Target, a bacterial SDR family oxidoreductase: MSSVGGRPCAHADAKSSGEGHMDLKLKDRVAIVTGAASGLGRSIAGVLHEEGCRLLLADINEAGLLETAADLKTENRKPETIAVDVRSFEQCRAMVERAIDVHGQVDILVNSAGIGGPLSFFAETQPSDWRDLIEINLVGVMNCCRAVTDHMIERRYGKIVSLASEAGKANEKRLVVYGTTKGGVISLTRGLAVELGRFGINVNAVCPGVTHTPMTAYLTEEIEREAVKFYPLGRLGQPEDISPLVAFLASDLSSWITGQAISVNGGFGRA

Starting design, a 77-residue minibinder: SVPNALLSPEQQVARAKRYQELRDKLLALFPALDFYRRLHLQAIENGDSQELVEYYEDRINRVLDLMQEIYKAIKAL

In silico complex, binder last:
């Protein structure tokens, strides 16, 4: 005797293939992605495009932006591009104005532009070594956030996602200036979340773990052989392990998450 | 390095591509430092052998030295 109503017909689930997956509801959302010419920024732009976002791709490297846009041209929606130096508040304002002009609004800002800095002990650095790092990694994020803030407040909607670093959570020898800039991004994220939450704006940061890249493959393969023992998930990441979290944080499905700096690192560094 | 105004359009694109490649390579190595630094700290906290502690310290320094060479290459562009 089968139990009465005890086993739902899961394999005949009316939530069929077309509705059997979580829909991020990102179709027609307008996203600005800085640092989109390469790296994680390009990967994030790709996932947002696949989810149906209308994009404005921003980077100082115009040729790289055109490459990213060409990679995404298979849709009816063509990514727009703009060459932007995030150190310039005026260029960040022009970026937001361009997105509003071509797409009607800005729903999502992804801050992915950044650089590495001197890898020396602090006492071996000079103030001139710090300036570009601070201006791009911290002030540039502040510029982009400030440029979009009035618009998002007026609309009572926004998602801001910034790339931070584990070095921003726990700073290290020979990373003092870099870690300071990423700690600044984490602090900015918390402060903006507190101030902007009442306007329906979420502000979060993502801290990526070790990921494979073609340019570092020999080193990452060496690290991976050791990491199998220490990563609970037994592997290094891929860009595809990081960018779905950014898309989730850019979506309404994460609307109760704000002010967070979330590590995506295979379970390593569980503090 | 040579000012952009003195480069052909093709040379400008090539330099921008090289800068982007080096920047991305450098940024991708920061999590690798975090990996070895946490292992180093765990070895100290667990009271592991001095040999193991020094092994992780050496790995940290080798990754940092590689990253510093990449940074110098960026600055030379």
């Amino acid at each position: 005797m089968s139990s009465v109503g005890g086993r739902p017909c899961a394999h005949a689930d009316a939530k069929s293939s077309g509705e059997g997956h979580m829909d991020l509801k990102l179709k027609d959302r307008v996203a600005i992605v800085t640092g989109a010419a390469s790296g994680l920024g390009r990967s994030i732009a790709g996932v947002l495009h696949e989810e149906g976002c209308r994009l404005l791709l921003a980077d100082i490297n115009e040729a790289g932006l055109l490459e990213t846009a060409a990679d995404l041209k298979t849709e009816n929606r063509k990514p727009e591009t703009i060459a932007v130096d995030v150190r310039s508040f005026e260029q960040c304002r022009a970026m937001v104005e361009r997105a509003i002009d071509v797409h009607g609004q800005v729903d999502i800002l992804v801050n992915s532009a950044g650089i590495g800095g001197p890898l020396s002990f602090f006492a071996e650095t000079q103030p001139s070594d710090w300036r570009d790092l601070i201006e791009i990694n911290l002030v540039g994020v502040m510029n982009c956030c400030r440029a979009v803030t009035d618009h998002m407040i007026e609309r009572r909607y926004g998602k801001i996602v910034s790339l931070a670093s584990e070095a921003g959570k726990a700073n290290e020898k020979r990373l003092v200036v870099y870690g300071t800039t990423k700690g600044g991004v984490i602090s900015l994220t918390r402060g903006l979340a507190v101030e902007l939450g009442r306007f329906g704006i979420n502000v979060n940061a993502v801290c990526p773990g070790v990921t494979h890249t073609p340019m570092t493959a020999y080193l990452t393969e060496e690290i991976e052989r050791e990491a199998v023992k220490f990563y609970p998930l037994g592997r290094l990441g891929q860009p595809e392990d990081i960018s779905p979290l950014v898309a989730f944080l850019a979506s309404d499905l994460s609307s109760w998450i704000t002010g967070q700096a979330i590590s995506v690192n295979g379970g390593f560094g569980r503090a | 390095s040579v000012p952009n105004a003195l480069l052909s359009p093709e040379q400008q694109v090539a330099r921008a591509k090289r800068y982007q490649e080096l920047r991305d390579k450098l940024l991708a190595l920061f999590p690798a430092l975090d990996f070895y630094r946490r292992l180093h700290l765990q070895a100290i906290e667990n009271g592991d052998s001095q040999e193991l502690v020094e092994y992780y310290e050496d790995r940290i320094n080798r990754v940092l030295d590689l990253m510093q060479e990449i940074y110098k290459a960026i600055k030379a562009l």

The site consists mostly of target loops, including S38–G39, the glycine-rich G114–S120, E172–L175, P208–V210 and F268–A271. Target helices add Y178, the nonpolar surface of I223, A227, F230 and Y231, and the acids E166, E222 and E226. Binder helix 1 runs across most of the site, while helix 2 meets the target around L119, R174 and E226.

Every structure and effect described here is computed from a prediction of the interface, not measured. Each variant is made from and compared with the incumbent, the best design so far.

## Variant 1: L64I

L64I, in binder helix 2, ranks worse than the starting design. The leucine rests against target L119, R174 and L175. Isoleucine is equally large but branches closer to the backbone, which may suit that surface less well. The variant cannot be placed reliably on the target, so this remains an inference.

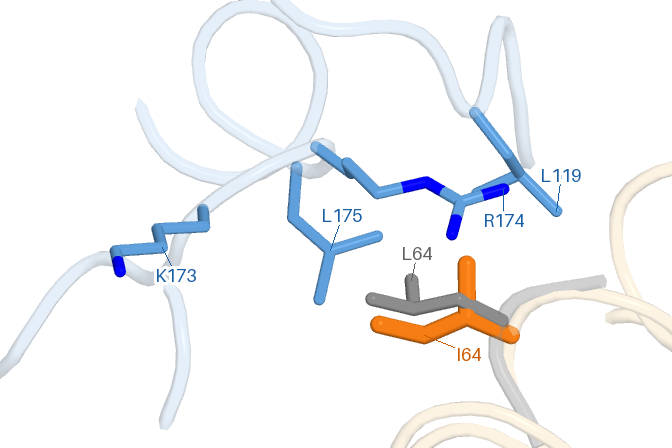
Binder L64I, with the old side chain gray, the new one orange, and target L119, K173, R174 and L175 blue. Only one of the repeated predictions is pictured each time, with dashes for its possible hydrogen bonds; the text follows the consensus of the predictions, so the two can differ.

## Variant 2: F30I

F30I, in helix 1, is a large predicted loss. The phenylalanine ring lies among target G116, L119, L175 and Y178. A shorter, branched side chain probably cannot span these residues, although the modelled complex is too uncertain to show where isoleucine goes.

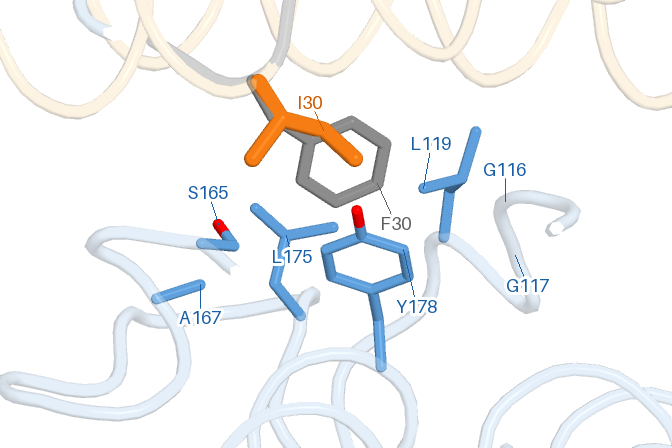
Binder F30I among target G116, L119, L175 and Y178.

## Variant 3: R23M

R23M, in helix 1, is predicted to be harmful, and the starting design stays. Arginine hydrogen-bonds to target S38 and leans on I115. Methionine offers a long side chain without a hydrogen-bond donor, so lost polarity is a plausible cause; its own contacts are unresolved.

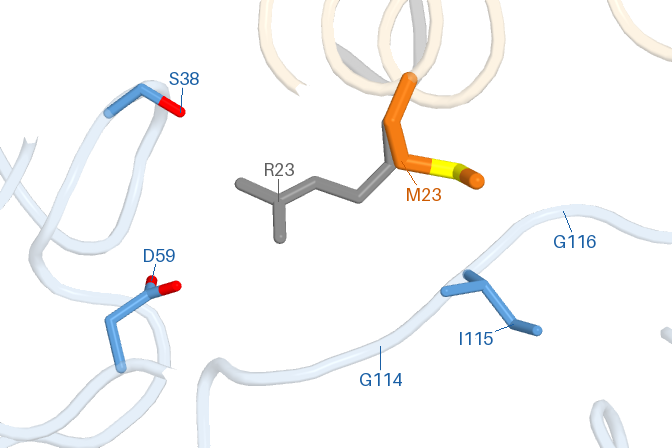
Binder R23M near target S38, D59, I115 and G116.

## Variant 4: R23Q, A32V

Together, R23Q and A32V in helix 1 rank better, and this variant becomes the incumbent. Glutamine stays against target I115 and trades the hydrogen bond to S38 for one to the G116 backbone, which glycine leaves accessible. Valine settles against target V210 and I223, nonpolar residues that alanine only grazes. Elsewhere, binder K75 gains a salt bridge to target D129, and binder R37 loses its bridge to target E172. Either mutation, or both, could account for the gain.

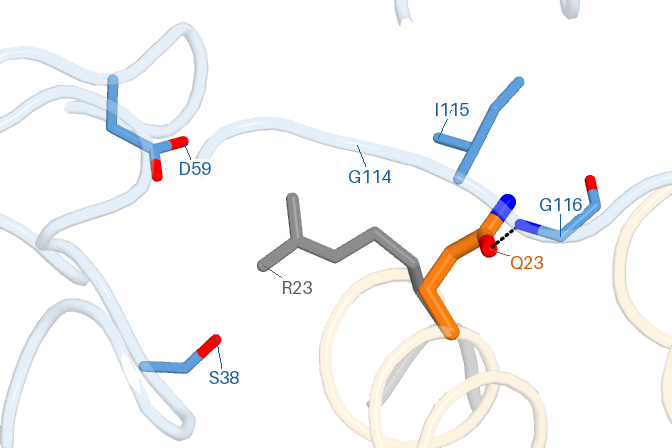
Binder R23Q beside target S38, I115 and G116.

## Variant 5: D24E, L27Q, Y36F, Y55K

Combining D24E, L27Q and Y36F in helix 1 with Y55K in helix 2 gives a predicted loss. Binder E24 keeps the aspartate's contacts with target S38 and M215. Binder L27 sits against target I115 and Y178, whereas Q27 hydrogen-bonds to Y178 and to the backbone of G114 and I115. Both binder tyrosines give up their hydrogen bonds to target E226, with which K55 forms a salt bridge instead. The new bonds may not repay the cost of stripping water from glutamine, but no mutation is isolated.

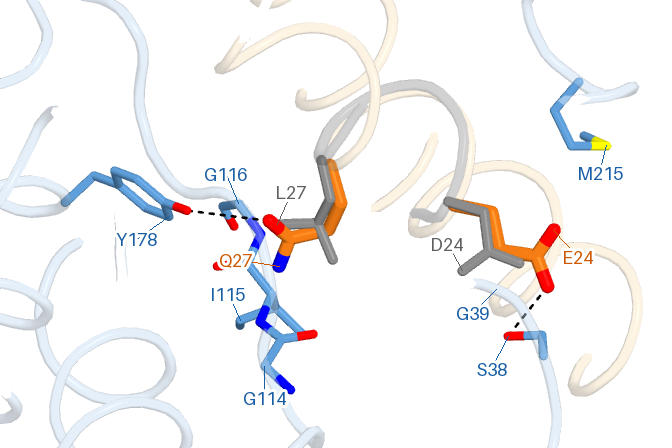
Binder L27Q and D24E with target S38, G114, I115, Y178 and M215.

## Variant 6: L33V

L33V, in helix 1, brings a large predicted gain and is carried forward. Both side chains touch target L175. With valine in place, binder L64 regains contact with L175, while binder R37 loses a hydrogen bond to the backbone of target K173. The smaller residue may let both helices seat better around L175, though these modest shifts do not explain the size of the gain.

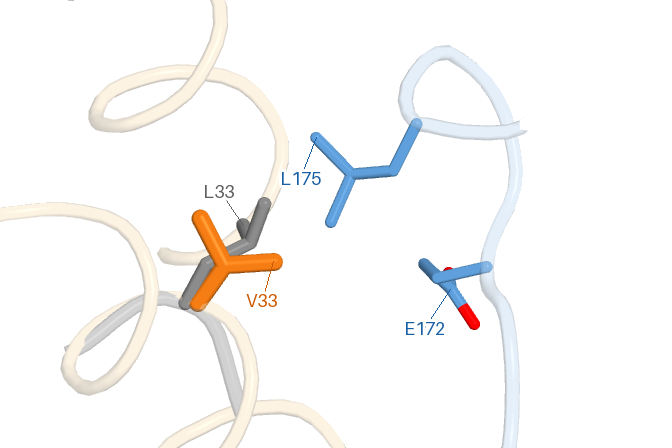
Binder L33V next to target E172 and L175.

## Variant 7: Q23R, L27Q, F35T, L39R

The helix 1 set Q23R, L27Q, F35T and L39R ranks far worse. In the incumbent, F35 nestles among target I223, E226, A227, Y231 and F268, and binder L39 meets target F230 and F268. The variant makes these positions and position 27 polar or charged, and removes the glutamine that bonds to target G116. No dependable arrangement emerges. Lost hydrophobic contact is a likely cause, but the blame cannot be divided.

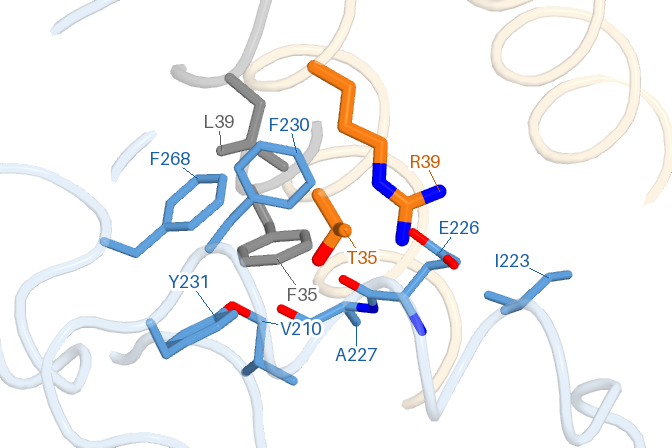
Binder F35T and L39R with target I223, A227, F230, Y231 and F268.

## Variant 8: M67I

M67I, in helix 2, is predicted to be severely damaging. Methionine lies against target L119, and its flexible, unbranched chain may fit there in a way that isoleucine cannot. The variant's placement is too uncertain to confirm this.

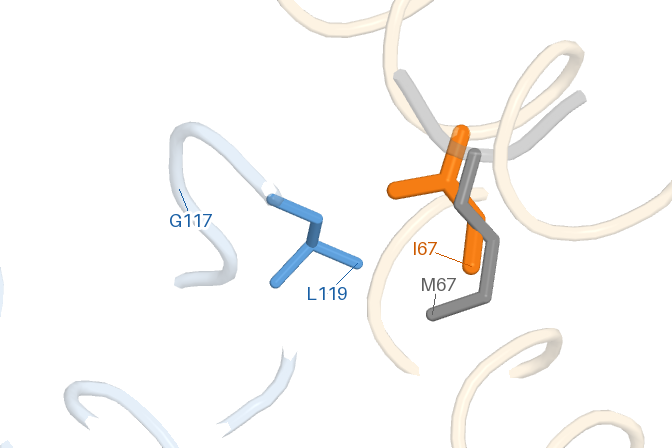
Binder M67I beside target G117 and L119.

## Variant 9: L66A

L66A, in helix 2, is predicted to be harmless, ranking about level with the incumbent, which stays. Leucine only brushes target L219, and alanine makes no consistent contact. This position appears to contribute little to the interface.

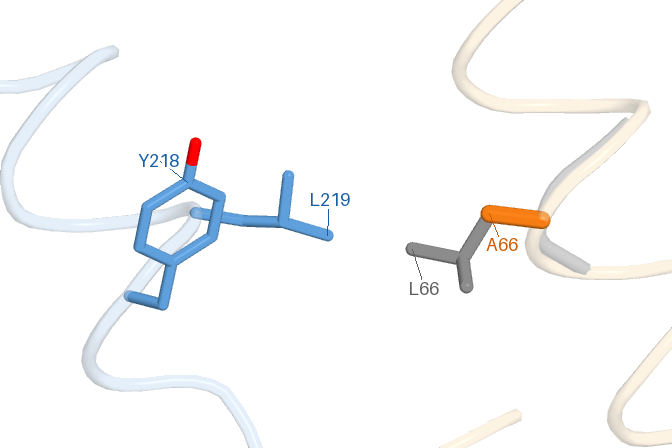
Binder L66A near target Y218 and L219.

## Variant 10: V13Y, Y55K

With V13Y in helix 1 and Y55K in helix 2, the ranking is essentially unchanged, and neither is kept. Binder Y13 lies against target A63, which valine hardly reaches, and hydrogen-bonds to target E67. Binder R37 also recovers its salt bridge to target E172. However, K55 only skims target E226, and the hydrogen bonds to that acid from binder positions 55 and 36 disappear. These changes may cancel, or each may matter little.

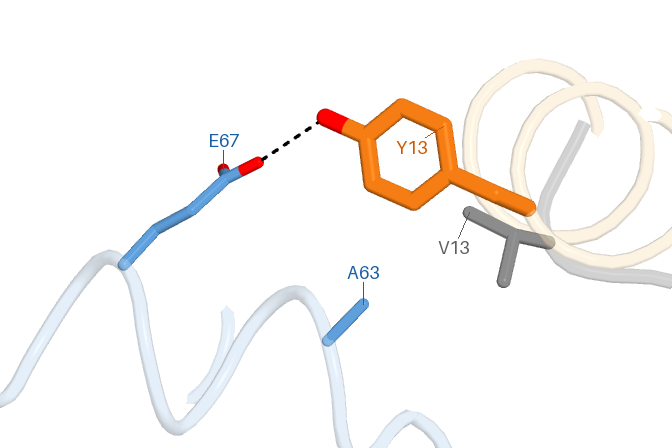
Binder V13Y with target A63 and E67.

## Variant 11: F30Y, R38Q, R59M, I60K

F30Y and R38Q in helix 1, with R59M and I60K in helix 2, are predicted to be advantageous as a set, and all pass into the incumbent. Binder Y30 preserves the ring's contacts and adds a hydrogen bond to the backbone of target G117. Binder K60 forms a salt bridge with target E172, which isoleucine scarcely contacts.

Replacing the arginines costs the salt bridges to target E166 and E222, although Q38 still rests on target F268 and G269. The new polar contacts plausibly outweigh those losses, but the credit belongs to the group.

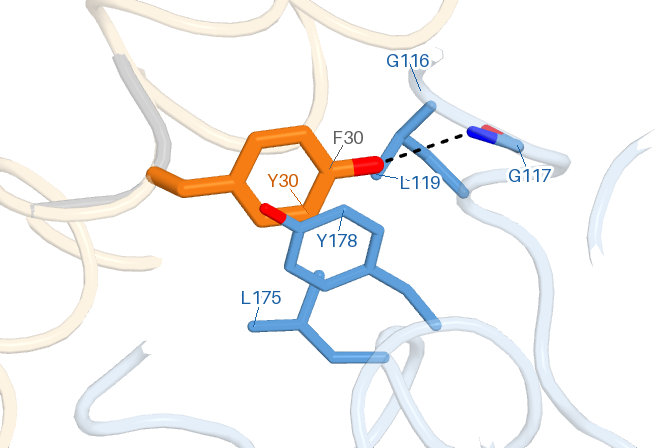
Binder F30Y among target G116, G117, L119, L175 and Y178.

## Variant 12: L27Q, F35L, L39R, M67R

A large predicted loss follows from L27Q, F35L, L39R and M67R. Each replaced residue covers nonpolar target surface: L27 at I115 and Y178, F35 and L39 around F268, and M67 at L119. Shrinking F35 and making the others polar or charged probably undermines the packing of both helices. The prediction yields no trustworthy contacts for the replacements.

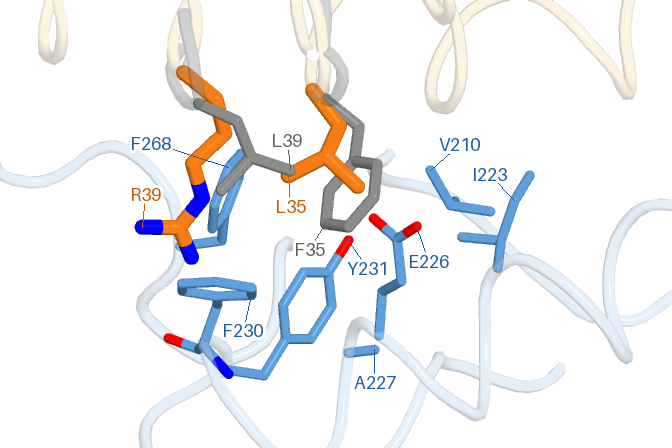
Binder F35L and L39R, laid onto the incumbent's pose, with target I223, F230, Y231 and F268.

## Variant 13: D24E, Y55K

D24E and Y55K are predicted to be tolerated, with no clear change in rank, so the incumbent stands. At binder position 24, the hydrogen bond moves from target S38 to the G39 backbone, while contact with M215 persists. Binder K55 replaces a hydrogen bond to target E226 with a salt bridge, and binder Q20 shifts its hydrogen bond from target S38 to N61. These look like even exchanges. They also point to L27Q or Y36F as the trouble in variant 5, although the background differs.

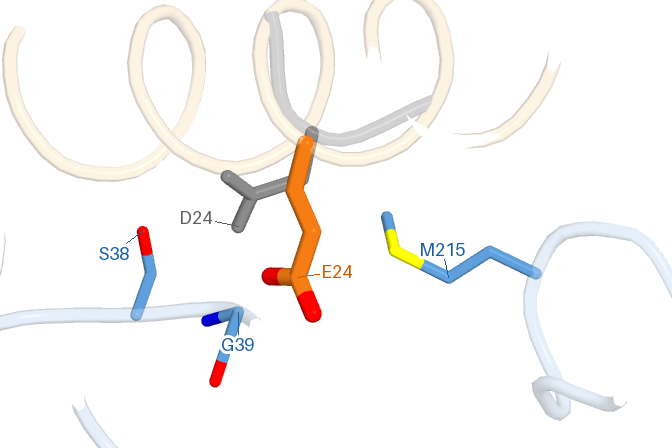
Binder D24E beside target S38, G39 and M215.

## Variant 14: D24E, L27F, L64V, M67G

The variant carrying D24E, L27F, L64V and M67G ranks far worse. In helix 1, E24 and F27 retain their target partners, and F27 adds target G114. In helix 2, V64 touches target L119 and R174 but loses L175 and the backbone hydrogen bond to R174. Binder G67 hardly reaches target L119, and binder Y71 loses contact with it. Thinner packing along helix 2, together with glycine's tendency to destabilize helices, is the likelier explanation, though a cost from the bulkier F27 cannot be excluded.

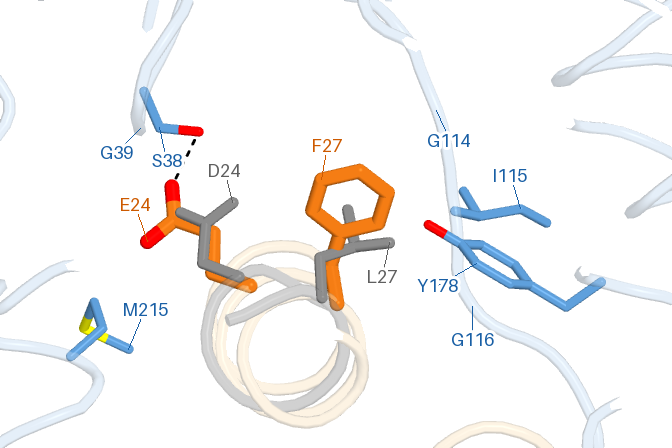
Binder L27F and D24E with target S38, G114, I115, Y178 and M215.

## Variant 15: V33L, Q68A

Pairing V33L with Q68A is predicted to be harmful. In helix 2, Q68 lies against target L119 and hydrogen-bonds to its backbone, a bond that alanine's side chain cannot make. Binder L33 still touches target L175, but binder Y30, K60 and L64 lose packing against target L119, E172 and L175, respectively. This fits the idea from variant 6 that leucine crowds the interface, so the cost of Q68A alone is unknown.

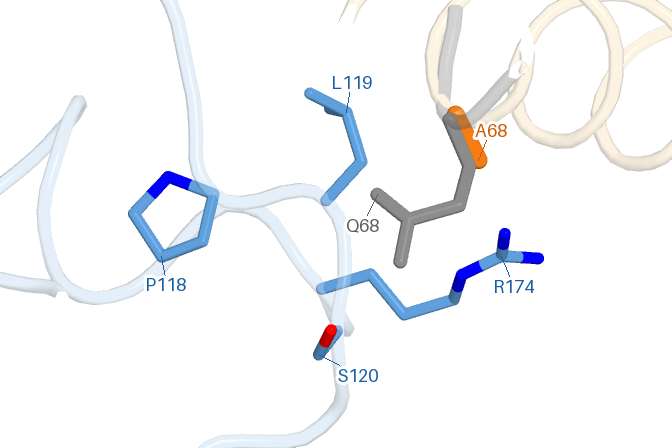
Binder Q68A near target P118, L119, S120 and R174.

## Variant 16: Q23I, P31Y, D34K, L39I

Q23I, P31Y, D34K and L39I, all in helix 1, produce a large predicted loss. Binder D34 sits close to target E166, so lysine might be expected to relieve charge repulsion. However, I23 cannot make glutamine's hydrogen bond to target G116, tyrosine may be too bulky where P31 meets target G209 and V210, and I39 changes the shape presented to target F230 and F268. Without a reliable model of the complex, these effects cannot be separated.

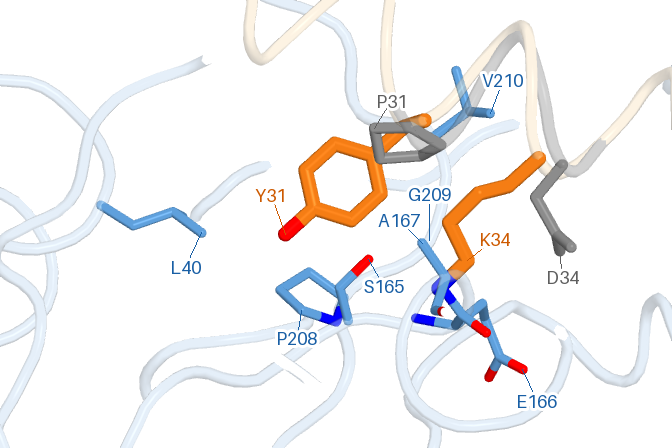
Binder P31Y and D34K, laid onto the incumbent's pose, with target E166, P208, G209 and V210.

## The best design

Variant 11 is the best overall and ranks far better than the start. It carries R23Q, F30Y, A32V, L33V, R38Q, R59M and I60K, and its interface is predicted with confidence.

Final sequence: SVPNALLSPEQQVARAKRYQELQDKLLALYPVVDFYRQLHLQAIENGDSQELVEYYEDMKNRVLDLMQEIYKAIKAL

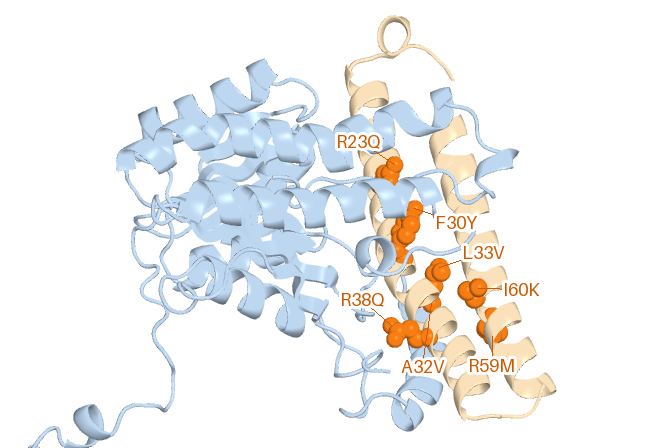
The final complex, with the target pale blue, the binder pale orange and side chains that differ from the start as orange spheres.

## What the target wants

The predictions favor a closely fitted hydrophobic center around target L119, L175 and Y178. Single mutations give the clearest evidence: the binder does best with an aromatic ring at 30, valine rather than leucine at 33, leucine at 64 and methionine at 67. Isoleucine is a poor substitute at 30, 64 and 67. Combined mutations also support keeping binder L27 against target I115, compact P31 and V32 near target V210, and F35 and L39 on the aromatic patch around target F268.

Around this center, the favored design reaches the backbone of target G116, G117 and L119 with hydrogen bonds from Q23, Y30 and Q68. It also pairs binder K60 and D65 with the opposite charges of target E172 and R174, though none of these bonds is tested alone. Binder positions 13, 24, 55 and 66 show room for change. The predictions argue against combinations that put polar or charged residues at 27, 35, 39 and 67, and against assuming that added hydrogen bonds or salt bridges will make up for poorer packing.